Client: The target is a DUF1798 family protein from Aliicoccus persicus.

Target sequence: MMSRKYNYTHYFKLLDEVNQRYARMRDGYQYDFKREIEPFLQSSVKIIDDILQVRTDERFTEPSKEKLISTFNEVIMSCHAERMSLKLFTEQTKYINVWLKHIESNRL

Starting nanobody, numbered sequentially along the chain: QVQLVESGGGLVQAGGSLRLSCAASGFTLSNAYIAWYRQAPGKEREWVAAILSEGGDTKYADSVKGRFTISRDNAKNTVYLQMNSLKPEDTAVYYCYVFGKDSYWGQGTQVTVSA

Consultant: The structures and the effect of each mutation are computed predictions, not measurements.

Client: What does G100N do in the nanobody's CDR3?

Consultant: Its predicted effect is strongly negative. Gly100 only grazes the target's Asp49 and Asn73, and with asparagine there, no reliable binding pose emerges. Such faint contacts do not explain so large a loss.

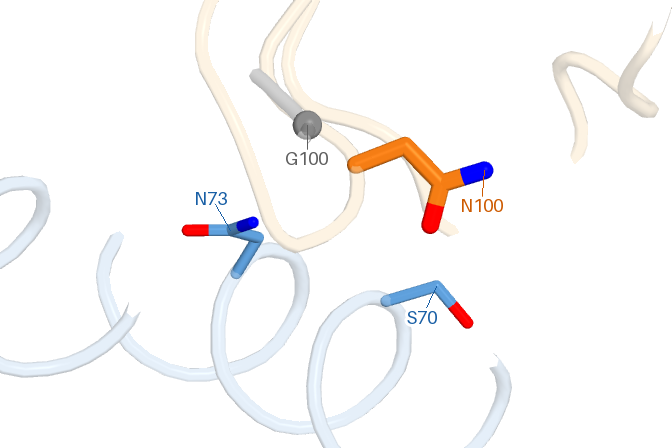
G100N overlaid on the template's pose near target Ser70 and Asn73, with the old residue in gray, the new in orange and the target in blue. These views use one predicted model apiece and draw its polar contacts as dashes; the text goes by what most predictions agree on, which may be fewer bonds.

Client: And Y97L, also in CDR3?

Consultant: The predicted effect is neutral. Neither tyrosine nor leucine keeps a steady contact with the target, so the aromatic ring seems dispensable here. The starting sequence remains the template.

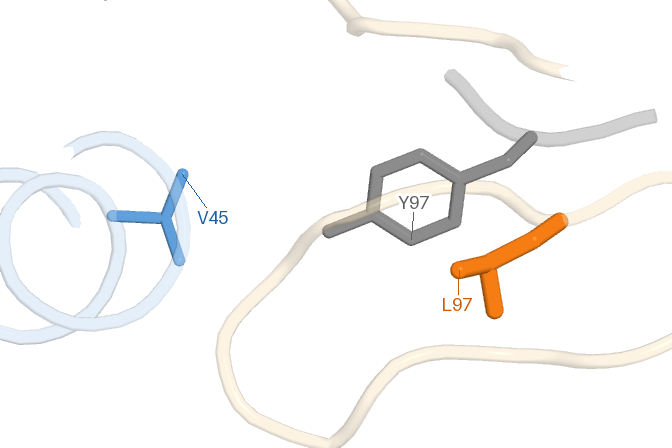
Y97L with target Val45.

Client: How does G100I fare?

Consultant: It has a negative predicted effect. Glycine's light touch on target Asp49 and Asn73 gives way to an uncertain pose. A branched, hydrophobic side chain may be a poor match for these polar neighbors.

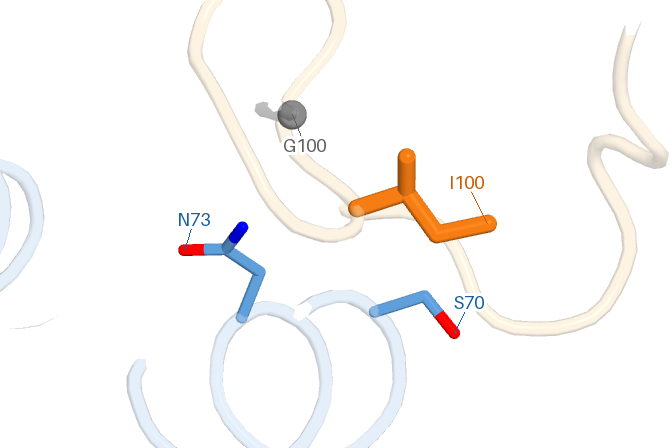
G100I overlaid on the template's pose near target Ser70 and Asn73.

Client: What about N31P+L52D, in CDR1 and CDR2?

Consultant: The predicted effect is heavily negative, with no dependable pose. Asn31 only brushes target Ser70 and Glu74, but Leu52 packs against target Met77 and Ala81 and forms a backbone hydrogen bond with Ser78. Burying a charge on that hydrophobic patch is probably costly, though proline could also distort CDR1.

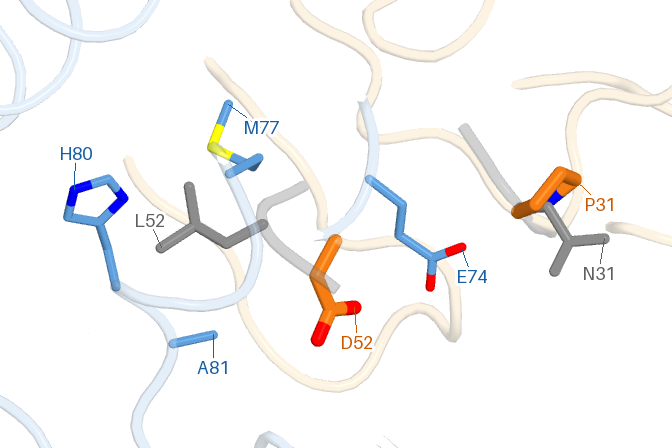
N31P+L52D overlaid on the template's pose near target Glu74, Met77, His80 and Ala81.

Client: What happens with D57R in CDR2?

Consultant: A large negative effect is predicted, and the model cannot place the nanobody with confidence. Asp57 rests against target Ala81 and Arg83, hydrogen-bonds to the backbone of Glu82 and Arg83, and forms a salt bridge with Arg83. Arginine cannot accept those hydrogen bonds and would face another positive charge, which likely outweighs any relief from removing an acid beside Glu82.

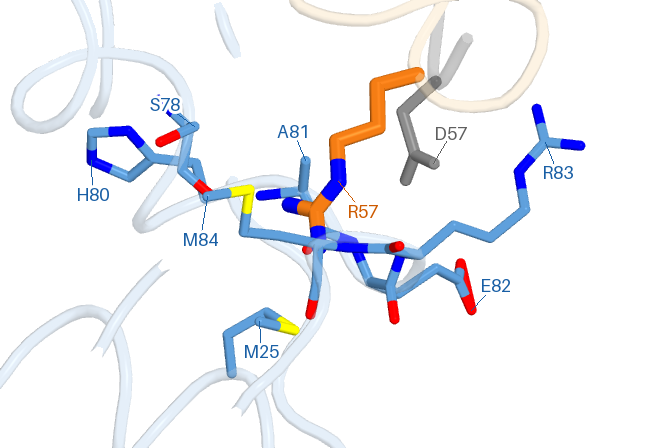
D57R overlaid on the template's pose near target Ala81, Glu82 and Arg83.

Client: And K101I+S103I in CDR3?

Consultant: Together their predicted effect is negative. In the template, Lys101 just reaches target Asp49 and Ser103 just reaches Val45; the variant has no trustworthy pose. Trading lysine for a hydrophobic residue near an acid may hurt, but the mutations cannot be separated.

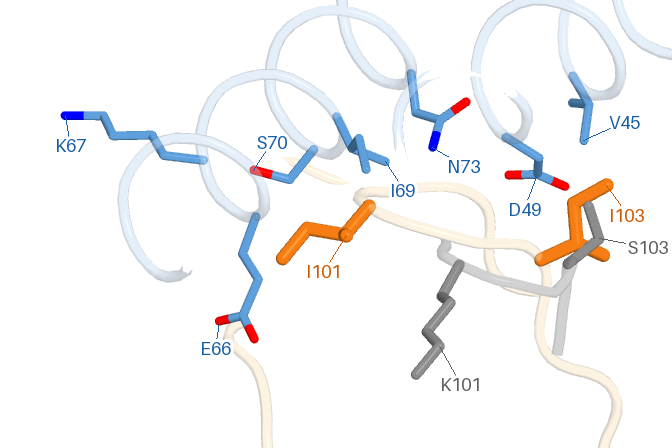
K101I+S103I overlaid on the template's pose near target Val45, Asp49, Ile69 and Asn73.

Client: What does G100Y+K101I give?

Consultant: The predicted effect is negative here too. The weak contacts of Gly100 with target Asp49 and Asn73, and of Lys101 with Asp49, are replaced by no convincing pose. Added bulk or lost charge could be responsible.

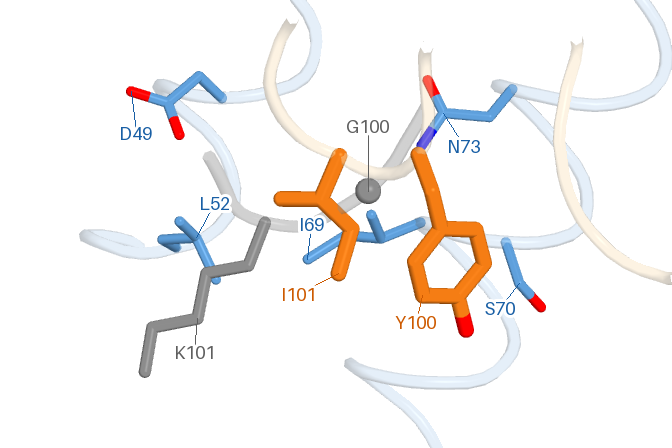
G100Y+K101I with target Asp49, Ile69, Ser70 and Asn73.

Client: How about Y33R+L52N, in CDR1 and CDR2?

Consultant: Their predicted effect is sharply negative, leaving no reliable pose. The nanobody's Tyr33 lies against target Leu41 and Met77, and Leu52 against Met77 and Ala81. Both mutations put polar groups on a greasy surface, a plausible cause, although their shares are unknown.

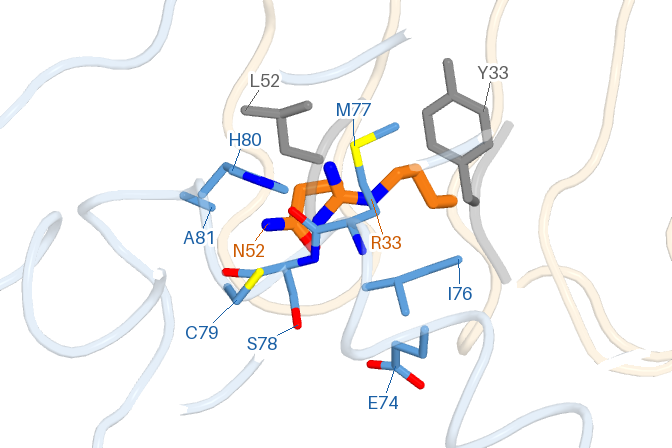
Y33R+L52N overlaid on the template's pose near target Glu74, Met77, Ser78 and Ala81.

Client: And N31S+E54R, in the same loops?

Consultant: The predicted effect is positive, and this design becomes the template. Glu54 sits near the like-charged target Glu74, whereas Arg54 forms a salt bridge with it and leans on Leu88. Ser31 still skims target Glu74 but no longer Ser70. The charge pairing is chemically sensible, yet that does not establish it as the source of the gain, since both residues change at once.

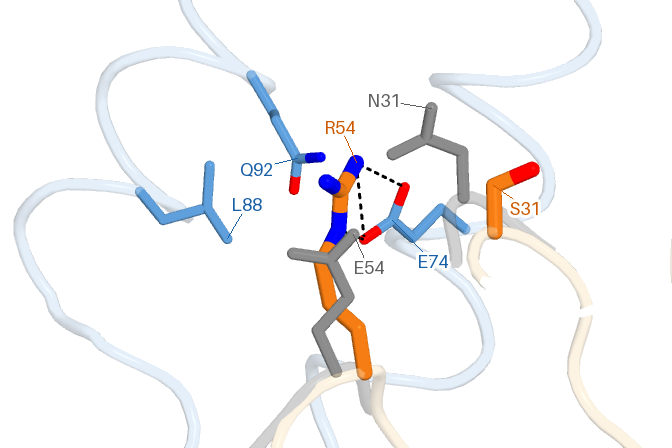
N31S+E54R with target Glu74, Leu88 and Gln92.

Client: What does Y33I do?

Consultant: It brings a positive predicted effect and is carried forward. In this template, Tyr33 hydrogen-bonds to target Glu74 and packs against it and Met77; isoleucine keeps only Met77. Elsewhere, the nanobody's Ala32, Trp47 and Leu52 gain packing on target Met77, Lys34 and Ile37, respectively. Leu52 loses its backbone bond to target Ser78, Arg54 leaves Leu88, and Asp57 leaves Ala81. A smaller hydrophobic residue may let the surfaces settle together better, even at the price of hydrogen bonds.

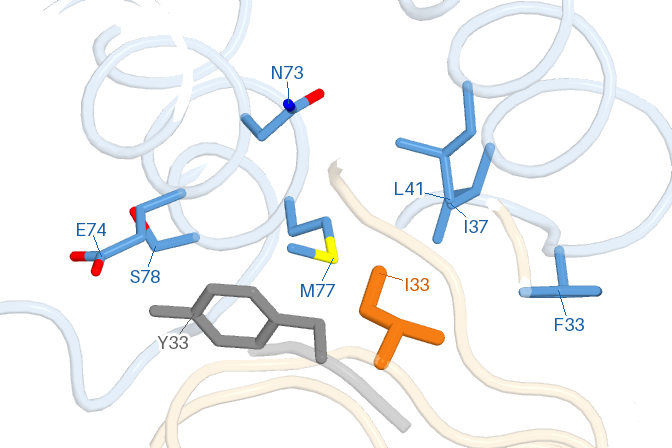
Y33I with target Phe33, Leu41, Glu74 and Met77.

Client: What about F99L+G100A in CDR3?

Consultant: The predicted effect is strongly negative, and the pose shifts. Phe99 spans target Phe33, Glu38 and Leu41, while leucine reaches only Leu41. Ala100 loses glycine's slight contacts with target Val45, Asn73 and Met77, and the nanobody's Ala32, Trp47 and Arg54 lose packing too. Leucine may be too small to replace the ring, though alanine could contribute.

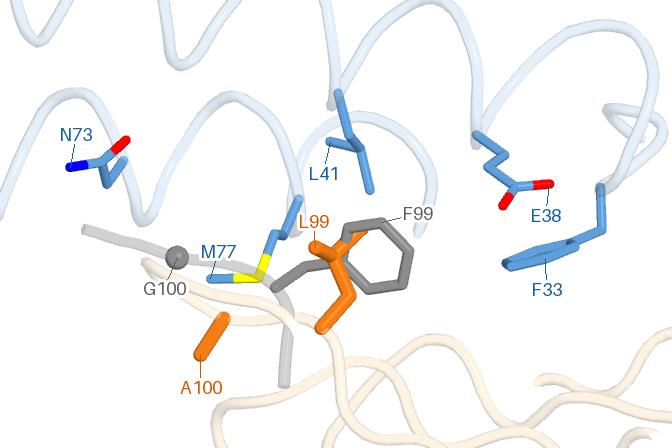
F99L+G100A with target Phe33, Glu38, Leu41, Asn73 and Met77.

Client: And D102R, further along that loop?

Consultant: Essentially no effect is predicted, so the template stays. Neither residue holds a steady contact with the target, which probably explains why reversing the charge matters so little.

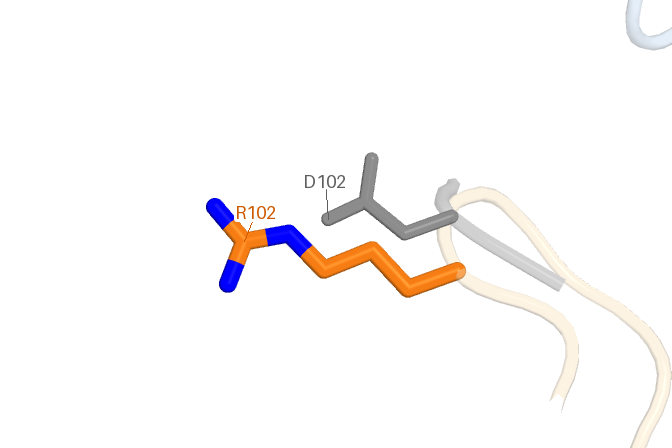
D102R, with no target residue near enough to be drawn.

Client: How does G100N+K101I fare?

Consultant: Its predicted effect is very negative. Lys101 packs against target Ile69 in this template, while Ile101 lies against the charged Asp49, a poor partner for it. Asn100 only grazes target Val45, losing glycine's touch on Asn73 and Met77. The nanobody's Ile33, Leu52 and Asp57 gain packing as Ala32 and Arg54 lose some, so the damage is hard to assign.

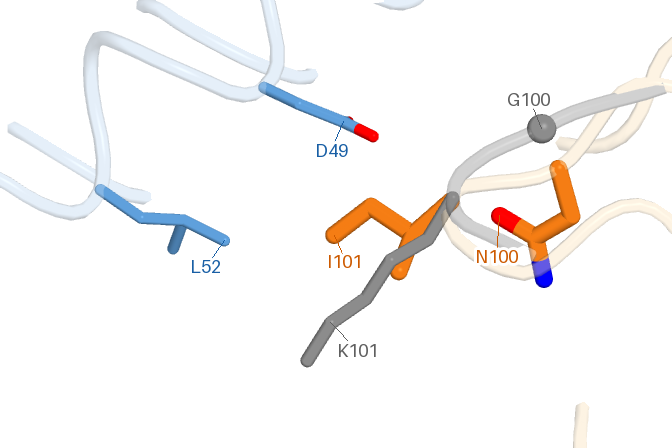
G100N+K101I near target Asp49 and Leu52, with the template overlaid on the new pose.

Client: What of S53G+D102S, in CDR2 and CDR3?

Consultant: The pair has a negative predicted effect. Ser53 hydrogen-bonds to the backbone of target Ser78, and glycine loses that bond, while Ser102 gains only a glancing contact with target Asp49. Nearby packing is reshuffled as well. Since position 102 tolerates arginine, the missing hydroxyl or a looser CDR2 is the likelier cause, though unproven.

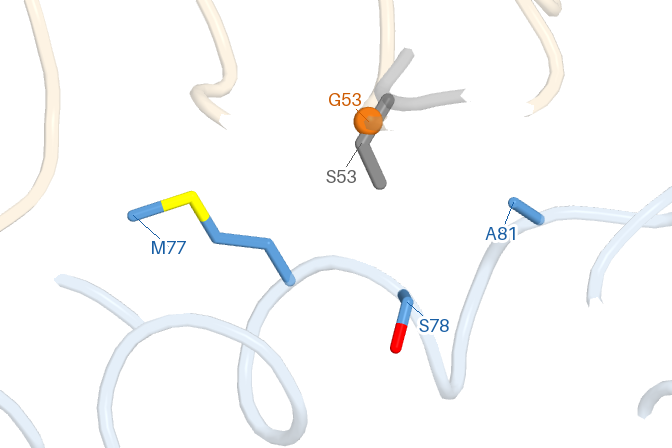
S53G with target Met77, Ser78 and Ala81.

Client: And D57E+G100I?

Consultant: The prediction is for a negative effect. Glu57 keeps aspartate's bond to the backbone of target Glu82, adds bonding to that of Arg83, and packs against Ala81 and Glu82, still near a like charge. Ile100, however, makes no steady contact, and the nanobody's Leu52 and Arg54 come away from target His80 and Met84. G100I is also unfavorable alone in the starting sequence, so glutamate may not be to blame.

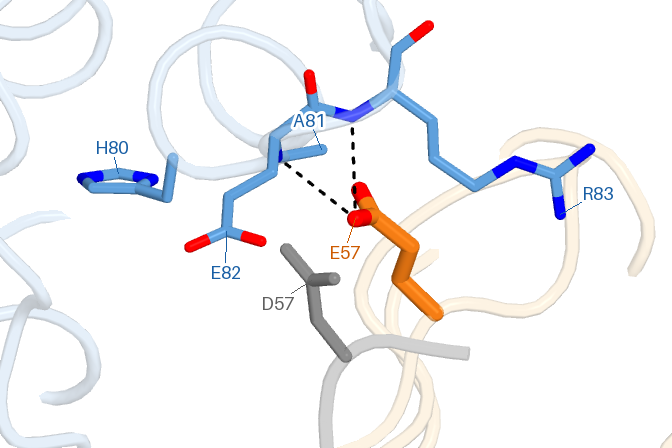
D57E with target His80, Ala81, Glu82 and Arg83.

Client: What does S30T+G100N do, in CDR1 and CDR3?

Consultant: Its predicted effect is positive, making this the new template. Position 30 has no steady contact either way, but Asn100 hydrogen-bonds to target Asn73, which glycine only brushes. The nanobody's Ile33 gains packing on target Phe33 and Leu41, and Ala35 on Phe33, while Ala32, Trp47 and Arg54 lose some. Paired amides suit each other, but G100N is strongly unfavorable in the starting sequence and alongside K101I. Any benefit seems to depend on the surrounding residues, possibly including Thr30.

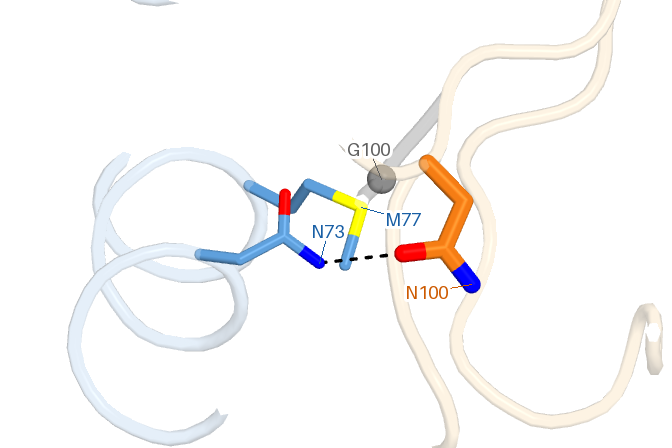
G100N with target Asn73 and Met77.

Client: How about N100Y+K101I?

Consultant: A large negative effect is predicted. Tyr100 merely grazes target Asn73, losing asparagine's hydrogen bond. Lys101 packs against target Ile69 and Asn73 and bonds to Asn73 through its backbone, whereas isoleucine makes no steady contact. The nanobody's Ala35 and Tyr37 also part from target Phe33, and Asp57 stops packing on Arg83. Losing the hold around Asn73 may unsettle the wider interface.

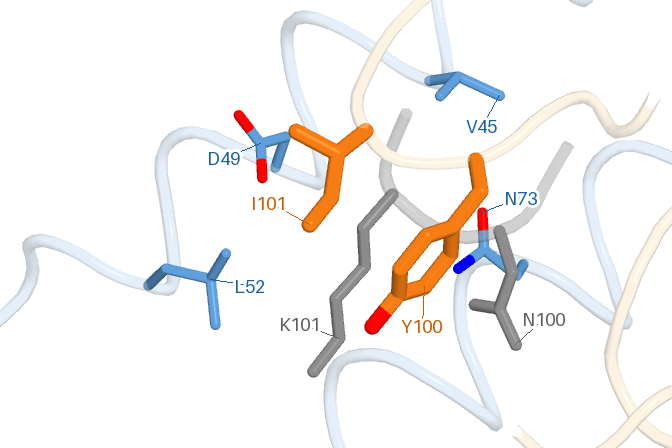
N100Y+K101I near target Val45, Asp49 and Asn73, with the template overlaid on the new pose.

Client: And R54D?

Consultant: The predicted effect is roughly neutral, and the template keeps Arg54. Aspartate gives up the salt bridge with target Glu74 and makes no steady contact, and Lys101 loses its packing on target Ile69. The bridge therefore seems to add little here, which cautions against crediting it for the gain from N31S+E54R.

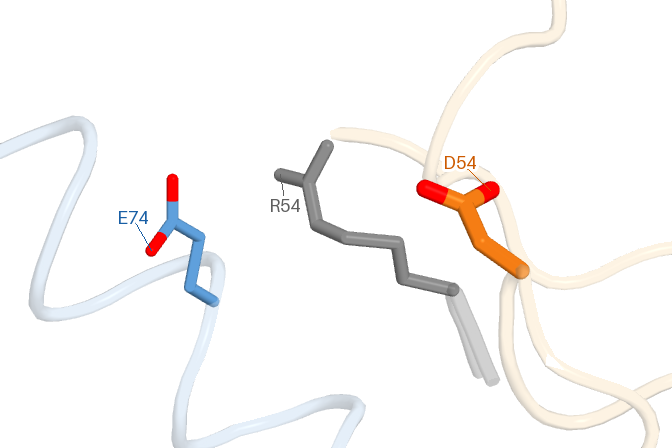
R54D with target Glu74.

Client: What happens with A50K in CDR2?

Consultant: The predicted effect is severely negative, and no credible pose remains. Ala50 sits against the ring of target Phe33, where a long, charged side chain probably finds neither room nor a partner.

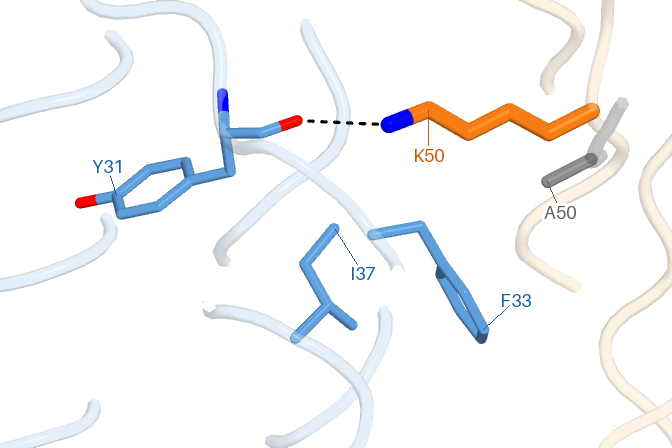
A50K overlaid on the template's pose near target Tyr31, Phe33 and Ile37.

Client: Which design is best overall?

Consultant: The one carrying S30T+N31S+Y33I+E54R+G100N. It is predicted to be far better than the start, with a confidently modelled interface.

Final sequence: QVQLVESGGGLVQAGGSLRLSCAASGFTLTSAIIAWYRQAPGKEREWVAAILSRGGDTKYADSVKGRFTISRDNAKNTVYLQMNSLKPEDTAVYYCYVFNKDSYWGQGTQVTVSA

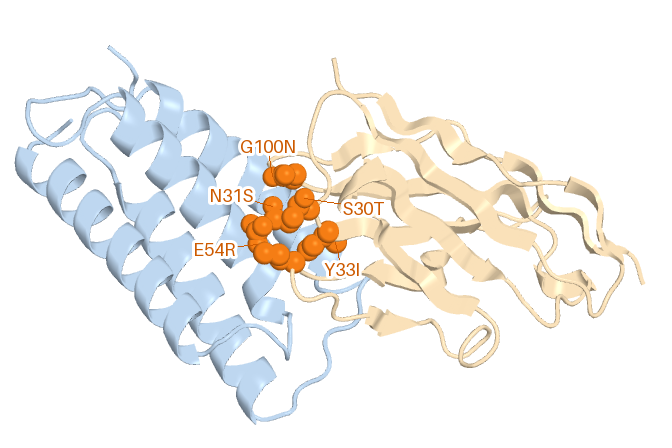
The final complex, with the target in pale blue, the nanobody in pale orange and the mutated side chains as orange spheres.

Client: So what does this target want from a binder?

Consultant: The predictions favor a close hydrophobic fit over the target's Phe33, Ile37, Leu41 and Met77. On the nanobody, that means isoleucine rather than tyrosine at 33, a small alanine at 50, leucine at 52 and phenylalanine at 99. The nanobody's Ala35, Tyr37, Trp47 and Tyr97 also surround target Phe33.

Around that core, they favor polar partners: Asp57 for the backbone of target Glu82 and Arg83, probably Ser53 in the same loop, and Asn100 with Lys101 at target Asn73, although Asn100 appears in an improved design only in the final sequence context. Positions 54 and 102 tolerate either charge in the templates where the acid and arginine swap alone.

The predictions argue against charged or strongly polar residues at 33, 50 and 52, arginine at 57, and bulky hydrophobic residues at 100. Every design with isoleucine at 101 also fares worse, though that mutation never appears alone.